Designing a minibinder against LOB domain-containing protein 29

A phenylalanine sits among leucine and valine side chains on the helical surface of LOB domain-containing protein 29, forming an oily patch bordered by polar and charged residues. Our starting minibinder, 92 residues long, lays its first helix across this patch.

Target sequence: MKMRGCGNSPCGACKFLRRKCVKGCVFSPYFSYEQAAANFAAIHRVFGASNVAKLLAHLPMSDRSQAAVTVSYEAQARLQDPIYGCVSHIFALQQQVVNLQAQLAALKEEAAAHELSS

Starting binder sequence: DDEDDDAVIAYLAVVILIRGLESGDADDERIETILDILEEYPGAKEALAAFLSALLRFPDRVSRRALERAYRILREAGLPTEPFYEYLRRRQ

The two are predicted to dock like this:
């Protein structure tokens, strides 16, 4: 029915990118709020606008709103901690635990097999 | 450059998955969507290892079918699959 975000003015993403905001803009539904351009600046700096556009395009429409929030939050976290963001820090520690547990399990299995074959 | 872009896209997909699993919002359909993205952008070993960790952290929220598909993706990428095998054996 009515077009939003791209009718008369660019969404925050297109405003930041200094481009015309056309119908079908992948960012418009999620970056039309007051401070969207500032939040999008972080997204562009950390991840790249084109990469985020490709990611959102792969998601069902129903998932894109939450994905946009998540990407925005992760970009802000990365600016405060360039090596780790909030989610990435927790994830990196858990990845280390899983990798160590896998290494331990493999060593235990190898040791058991060696005992049986010797 | 293009490999760096693929890695960013794969990384973001995993971040979205982890957030969904933590909040309880990720169901099989959303997990399958993330798996589709990871197959299309396969060059990010860090993101694939991250995916494995996320699935093992939330054992009651990932179906056996999704775990078996994830296992195949990791195997084809040359990543360790042993924790997946042990998890699948113990749970089923």
């Amino acid at each position: 029915m009515k077009m939003r975000g791209c009718g008369n003015s660019p969404c925050g993403a297109c405003k930041f990118l200094r481009r015309k905001c056309v119908k079908g803009c992948v960012f418009s539904p999620y970056f039309s709020y007051e401070q969207a351009a500032a939040n999008f600046a972080a997204i562009h700096r950390v991840f790249g606008a084109s990469n985020v556009a490709k990611l959102l395009a792969h998601l069902p429409m129903s998932d894109r709103s939450q994905a946009a929030v998540t990407v925005s939050y992760e970009a802000q976290a990365r600016l405060q901690d360039p090596i780790y963001g909030c989610v990435s820090h927790i994830f990196a520690l858990q990845q280390q635990v899983v990798n160590l547990q896998a290494q331990l399990a493999a060593l235990k299995e190898e040791a058991a097999a060696h005992e049986l074959s010797s | 450059d293009d490999e760096d872009d693929d890695a960013v896209i794969a990384y973001l997909a995993v971040v979205i998955l982890i957030r969904g699993l933590e909040s309880g919002d990720a169901d099989d359909e959303r997990i399958e969507t993330i798996l589709d993205i990871l197959e299309e952008y396969p060059g990010a070993k860090e993101a694939l290892a991250a995916f494995l960790s996320a699935l093992l952290r939330f054992p009651d929220r990932v179906s056996r079918r999704a775990l078996e598909r994830a296992y195949r993706i990791l195997r084809e990428a040359g990543l360790p699959t042993e924790p997946f095998y042990e998890y699948l054996r113990r749970r089923q």

Every structure and binding effect here comes from computation, not measurement. Substitutions are always in the binder, and each design is made from and compared with the working design, the best so far.

Q: Binder Ile16 touches target Leu55 and Ala67, Ile18 and Ser53 touch target Phe91, and Glu82 lies near target Glu109. What do I16L, I18M, S53Q and E82H do?

A: Together they are predicted to be neutral, so the working design stays. Leu16 adds target Leu59 and Thr70, and Gln53 hydrogen-bonds to the backbone of target Phe91, but Met18 and His82 find no lasting partner. Gains and losses may cancel.

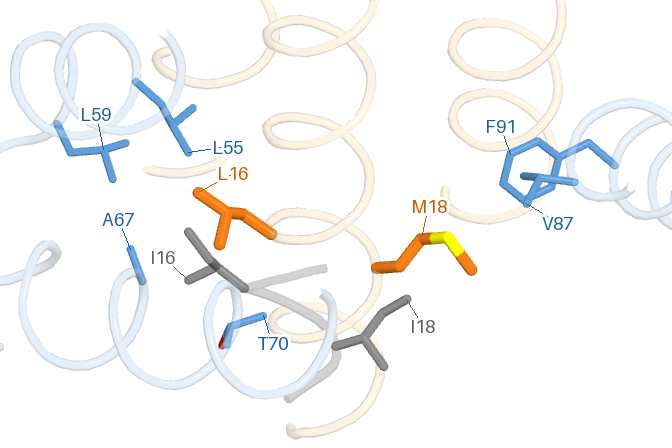
I16L and I18M near target Leu55, Ala67 and Phe91, with old side chains gray, new ones orange and target residues blue. Throughout, dashed lines are the polar contacts of just the one model drawn; the text counts only contacts that most of the models share.

Q: Binder Tyr11 rests on target Phe47 and hydrogen-bonds to Glu74 and Arg78, while binder Leu12 meets target Phe47, Leu55 and Val71. How do Y11F and L12F fare?

A: This design scores far below the working design and has no reliable placement. Phenylalanine lacks tyrosine's hydrogen-bonding hydroxyl, and a ring at 12 may crowd the patch.

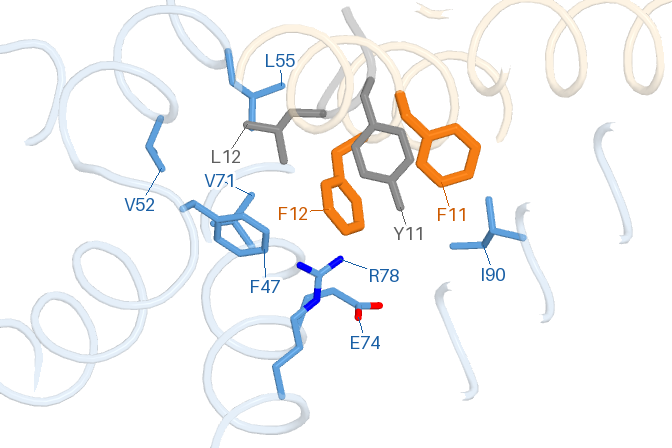
Y11F and L12F with target Phe47, Leu55, Glu74 and Arg78.

Q: Suppose L12E, in the oily patch, comes with L56I, R57E and E82V. Binder Leu56 has no regular partner, Arg57 grazes target Gln94, and Glu82 touches target Ala106. What follows?

A: The modelled interface deteriorates sharply, leaving the binding mode uncertain. Burying a carboxylate among hydrocarbons is a plausible cost, though the other substitutions may contribute.

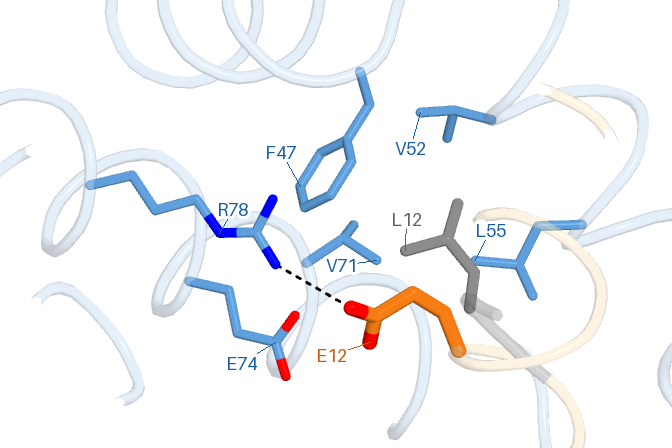
L12E with target Phe47, Leu55 and Val71.

Q: What about L12I, keeping a hydrocarbon against target Phe47, with I18W, enlarging the side chain on target Phe91?

A: The pair is predicted to weaken binding greatly, and no dependable complex emerges. Isoleucine's branch near the backbone or tryptophan's bulk could be responsible.

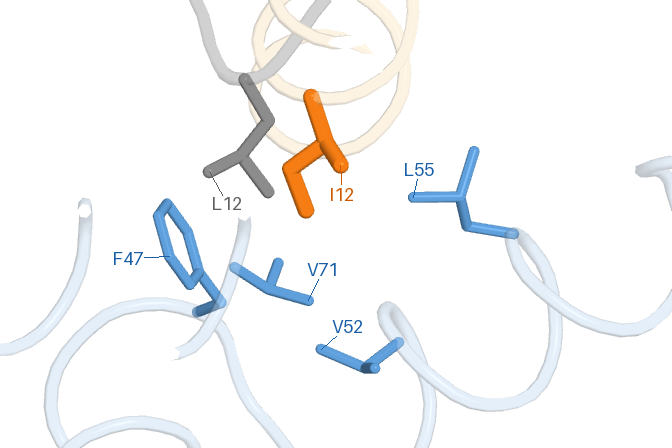
L12I beside target Phe47, Val52, Leu55 and Val71.

Q: Binder Leu52 makes no stable target contact, Ala54 brushes target Phe91, and Pro83 meets target Ala102. What happens when L52R, A54H and P83I accompany L12E in the patch?

A: The prediction is strongly deleterious, with no trustworthy docking. Both designs containing Glu12 fare poorly, consistent with an unwelcome charge, although neither isolates it.

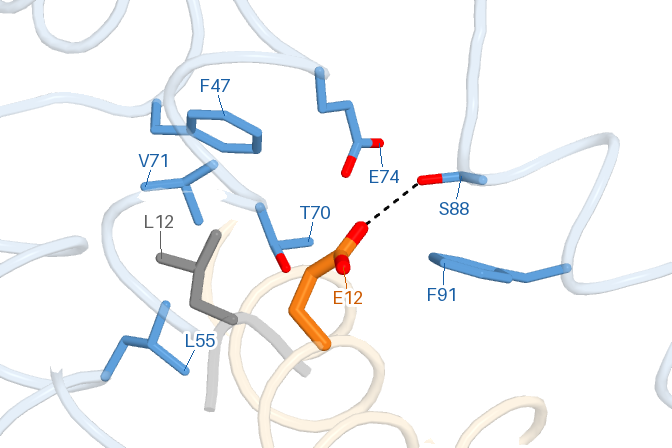
L12E amid target Phe47, Leu55, Val71 and Glu74.

Q: Binder Asp5 hydrogen-bonds to target Asn51, and Arg19 lies against target Thr70 and Tyr73. Where do D5E and R19M lead?

A: They lead to a design scoring far below the working one. The binder shifts, Glu5 only skims target Asn51 and Lys54, and Met19 hardly reaches Thr70. Loosening both ends of the first helix may explain it.

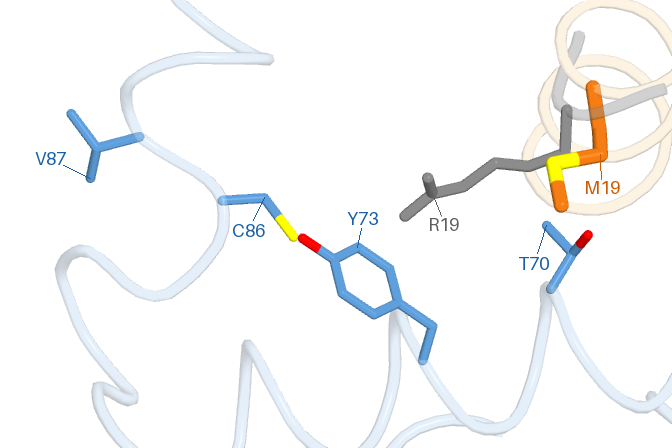
R19M near target Thr70 and Tyr73.

Q: Binder Thr33 touches target Leu59, Ala50 touches target Phe91, and Glu46 and Arg57 graze target Phe91 and Gln94, respectively. What comes of T33V, E46R, A50L and R57W?

A: Predicted binding weakens greatly. In a shifted arrangement, Val33 finds target Pro60 and Trp57 finds target Leu93, but Leu50 scarcely meets Phe91 and Arg46 has no partner. The added hydrophobic bulk may fit this surface poorly.

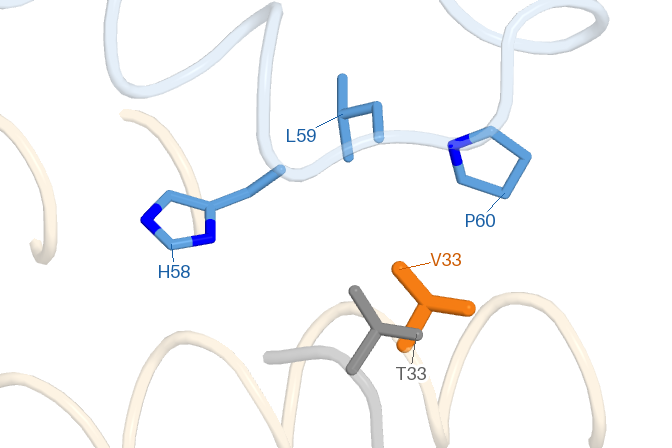
T33V with target His58, Leu59 and Pro60.

Q: Binder Tyr11 bonds to target Glu74 and Arg78, and Val15 sits against target Glu74 and Val87. What is the effect of Y11A and V15S?

A: The modelled interface deteriorates severely, and the binder's position is doubtful. Alanine supplies neither ring nor hydroxyl, and serine offers less nonpolar surface, probably stripping this side of the helix of its grip.

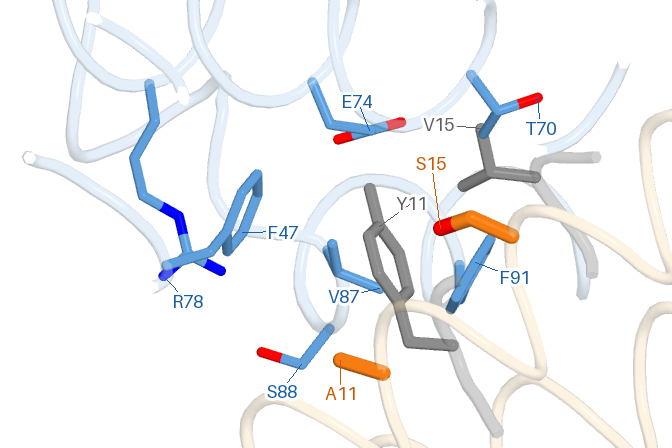
Y11A and V15S with target Phe47, Glu74, Arg78 and Val87.

Q: Binder Val8 touches target Phe47 and Asn51, Leu12 occupies the patch, Gly20 has no regular partner, and Ser53 meets target Phe91 and Gln95. How do V8A, L12G, G20W and S53I fare?

A: The modelled interface improves, and all four substitutions enter the working design. The binder repositions: Ala8 keeps its partners, Gly12 only brushes the patch, and Ile16 gains target Val71. Trp20 rests on target Asp63 and hydrogen-bonds to Gln66, while Ile53 meets target Ile90, Leu93 and Gln94. Smaller residues may let the helix reseat while larger ones add grip elsewhere, but none can be credited alone.

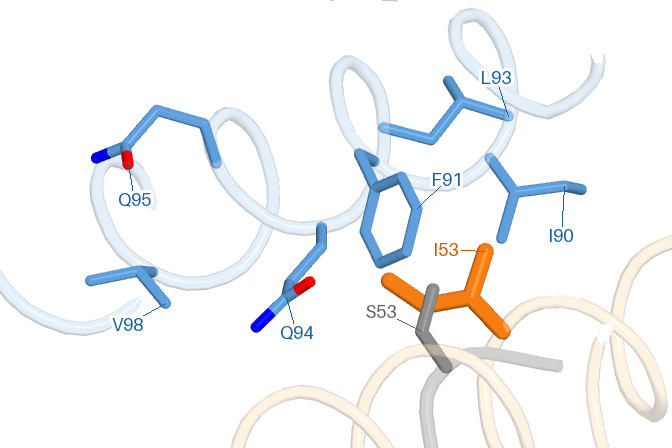
S53I with target Ile90, Phe91, Leu93 and Gln94.

Q: Binder Tyr11 still bonds to target Glu74 and Arg78, Val15 touches Glu74, Ile16 meets target Leu55, Ala67 and Val71, and Glu46 touches target Phe91. What about Y11L, V15A, I16V and E46Q?

A: This combination is predicted to be strongly deleterious. Leu11 meets target Val87 without the hydrogen bonds, Val16 trades Leu55 and Val71 for Thr70, and Ala15 and Gln46 make only glancing contact. The central helix probably loses too much anchorage.

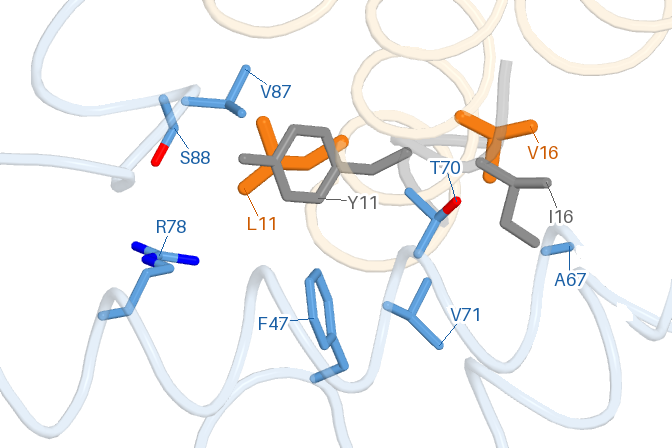
Y11L and I16V with target Phe47, Ala67, Val71 and Arg78.

Q: Binder Ile37 touches target Leu55 and His58, Glu40 hydrogen-bonds to that histidine, Glu46 meets target Phe91, and Pro80 meets target Gln101. What do I37V, E40A, E46R and P80L bring?

A: The design scores below the working design. Val37 keeps its partners, but Ala40 cannot make the side-chain hydrogen bond, Arg46 makes only faint contact, and Leu80 loses touch. Binder Tyr41 now bonds to target His58, apparently without making up the difference.

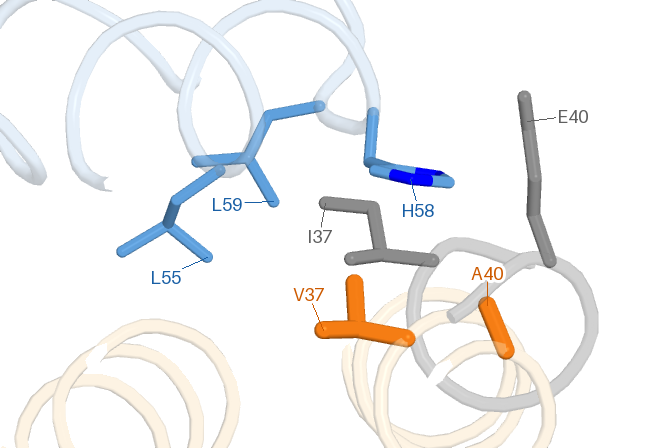
I37V and E40A beside target Leu55, His58 and Leu59.

Q: Binder Arg19 rests on target Thr70, and Tyr41 on target His58. What happens with R19E and Y41L?

A: These substitutions are predicted to weaken binding. Glu19 keeps Thr70, but Leu41 leaves the target, and binder Trp20 loses its bond to target Gln66. Losing the ring beside the histidine is one possible cause.

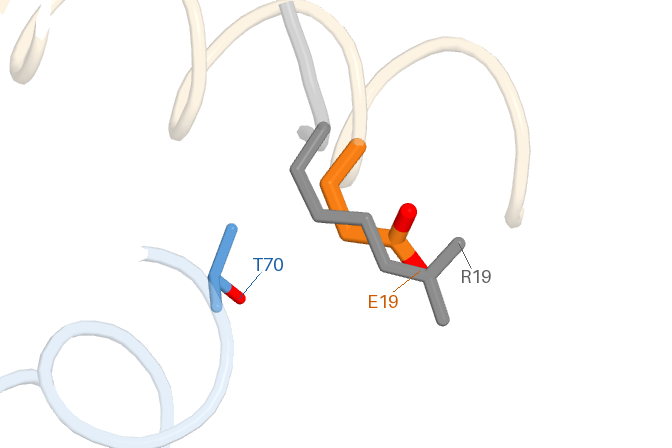
R19E next to target Thr70.

Q: Binder Ala8 faces target Phe47, Ile16 and Ile37 share target Leu55, and Arg57 lies on target Ile90 and Leu93. How do A8L, I16A, I37T and R57M turn out?

A: The design falls far below the working one, with no convincing placement. Added bulk at 8 could obstruct the helix, while Ala16 and Thr37 offer target Leu55 less hydrophobic cover.

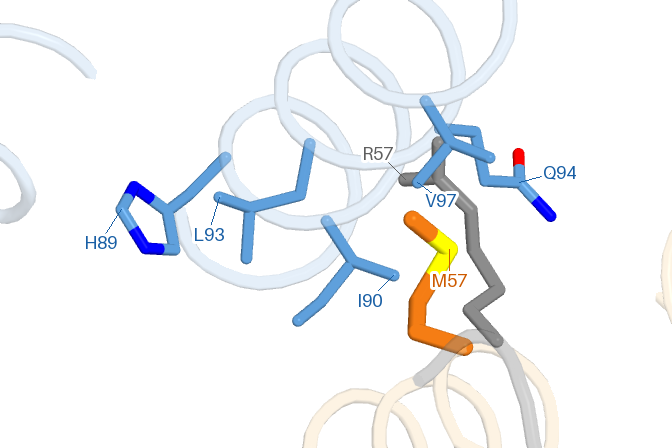
R57M with target Ile90, Leu93 and Val97.

Q: Binder Asp5 bonds to target Asn51, Ala13 grazes target Leu55, Ile16 packs against that leucine, and Pro80 touches target Gln101. What follows from D5V, A13K, I16F and P80V?

A: A large weakening of binding is predicted, and the complex is unresolved. Lysine and phenylalanine may be too bulky where the helices meet.

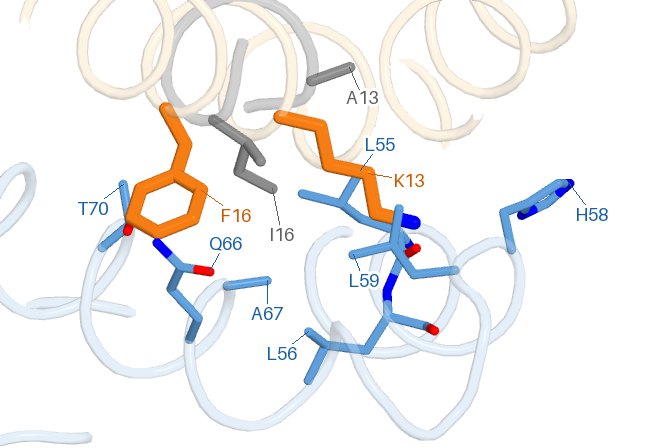
I16F and A13K, overlaid on the working design's pose, with target Leu55, Leu59 and Ala67.

Q: Binder Ile9 touches target Asn51 and Lys54, Ile16 occupies the patch, Arg19 meets target Thr70, and Arg30 forms a salt bridge with target Asp63. What do I9V, I16K, R19I and R30H do?

A: The modelled interface deteriorates drastically, with no credible binding mode. Lys16 would bring charge into oily surroundings, and largely uncharged histidine is a poor salt-bridge partner. Either might matter.

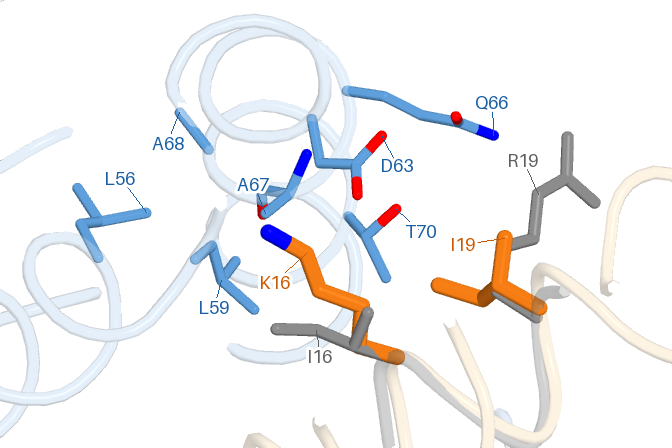
I16K and R19I, overlaid on the working design's pose, with target Leu59, Asp63, Ala67 and Thr70.

Q: Take I9V, beside target Asn51 and Lys54, with R19E, on target Thr70. How does this pairing fare?

A: It is predicted to be beneficial and becomes the working design. Val9 adds target Leu55, and Glu19 keeps Thr70. Binder Asp2 now hydrogen-bonds to target His44, while Asp5 loses its earlier hold on target Asn51. The acidic tail may settle more favorably. Both substitutions also appear in lower-scoring designs, so their company seems to matter.

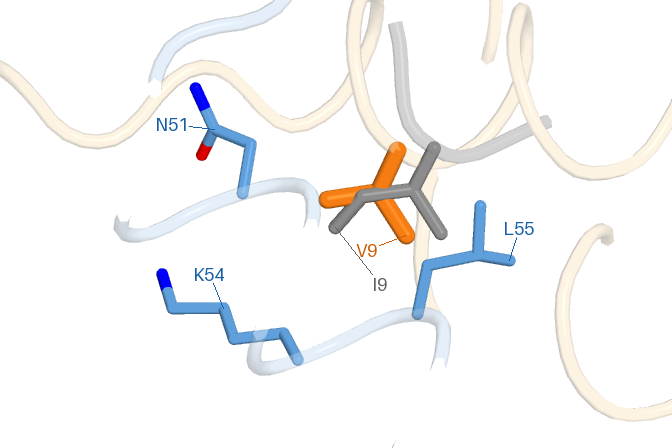
I9V with target Asn51, Lys54 and Leu55.

Q: Binder Tyr11 rests on target Phe47 and bonds to Glu74 and Arg78, with binder Val15 also on that glutamate. What about Y11T and V15A?

A: Binding is predicted to weaken greatly. Ala15 keeps Glu74, but Thr11 retains only Phe47, and the shifted binder loses its Asp2 contacts. Threonine has a hydroxyl, yet probably lacks the reach to use it here.

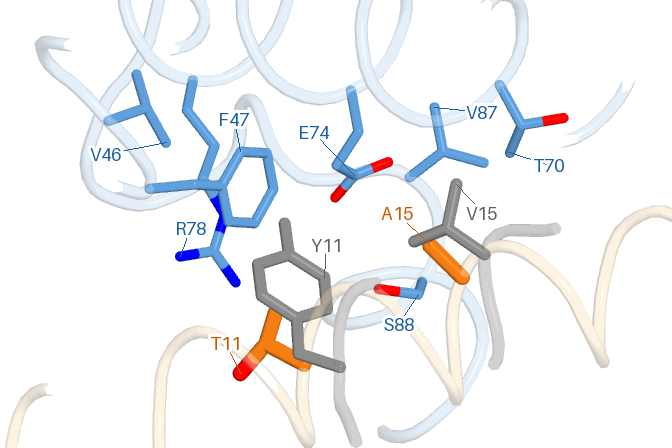
Y11T and V15A with target Phe47, Glu74 and Arg78.

Q: What if Y11T, at the same bonding site, comes with I16V, which shortens the side chain on target Leu55, Ala67 and Val71?

A: This design scores below the working design, though less severely than the preceding one. The binder shifts, Thr11 again holds only target Phe47, and Val16 holds only target Ala67. Both side chains seem too short.

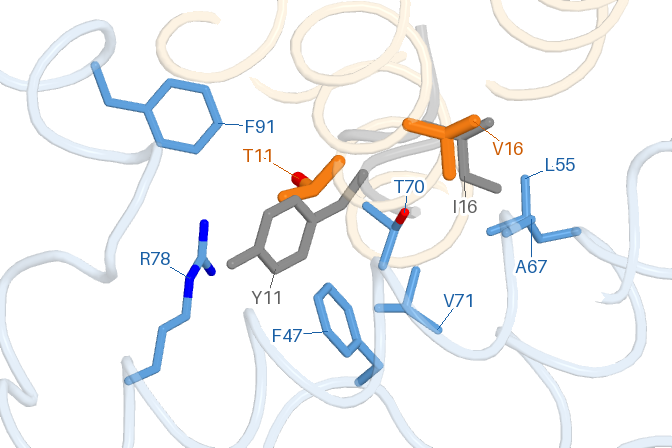
I16V and Y11T with target Phe47, Leu55, Ala67 and Val71.

Q: Binder Ala8 touches target Phe47 and Asn51, Val15 meets target Glu74, Phe84 meets target Val97, and Glu86 grazes target Lys108. What comes of A8R, V15L, F84W and E86D?

A: They are predicted to be strongly deleterious. Arg8 keeps its partners and Leu15 adds target Phe47, but Trp84 only brushes target Val98, Asp86 has no partner, and Asp2 leaves target His44. The larger side chains may push the binder out of place.

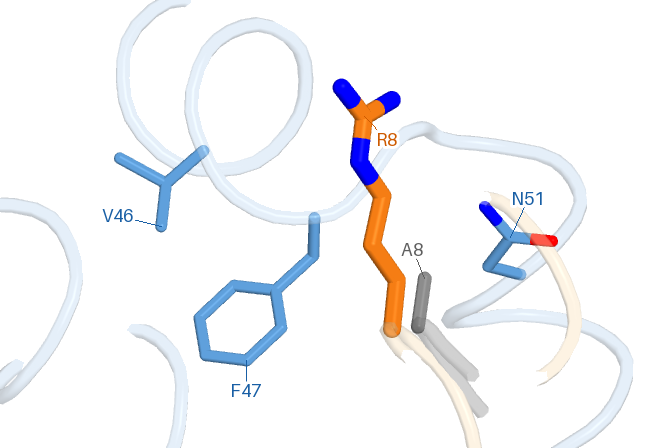
A8R beside target Val46, Phe47 and Asn51.

The best design overall carries V8A, I9V, L12G, R19E, G20W and S53I. It scores above the start, and its interface is predicted with confidence.

Final binder sequence: DDEDDDAAVAYGAVVILIEWLESGDADDERIETILDILEEYPGAKEALAAFLIALLRFPDRVSRRALERAYRILREAGLPTEPFYEYLRRRQ

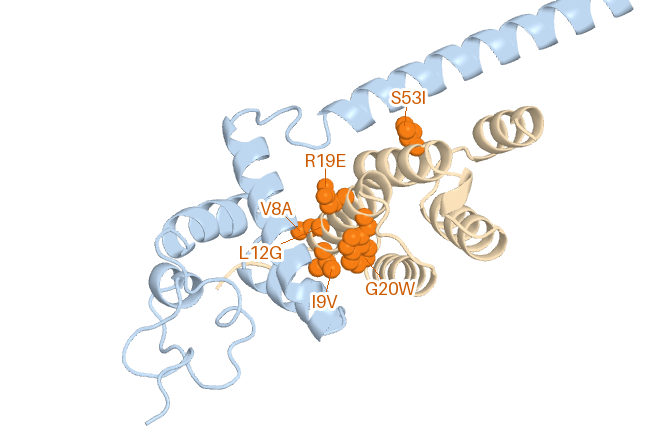
The whole final complex, with the target pale blue, the binder pale orange and the side chains that differ from the start as orange spheres.

What the predictions favor is a first helix fitted closely to target Phe47, Leu55 and Val71. Keep tyrosine at binder position 11, with its ring on target Phe47 and its hydroxyl reaching Glu74 and Arg78; every design replacing it scores lower. Position 16 suits a medium aliphatic side chain, isoleucine or perhaps leucine. Small residues at 8 and 12 and valine at 9 and 15 complete this face.

Around that core, the favored binder offers Trp20 to target Gln66, Arg30 to target Asp63, Glu40 and Tyr41 to target His58, and an acidic tail to target His44 and Lys54. Binder Ile53 and Phe84 give hydrophobic cover to the target helix bearing Leu93 and Val97. The predictions argue against charge at 12 or 16, bulk at 8 or 12, and shortening 11 or 16. Because every design combines substitutions, these preferences remain inferences about side chains acting together.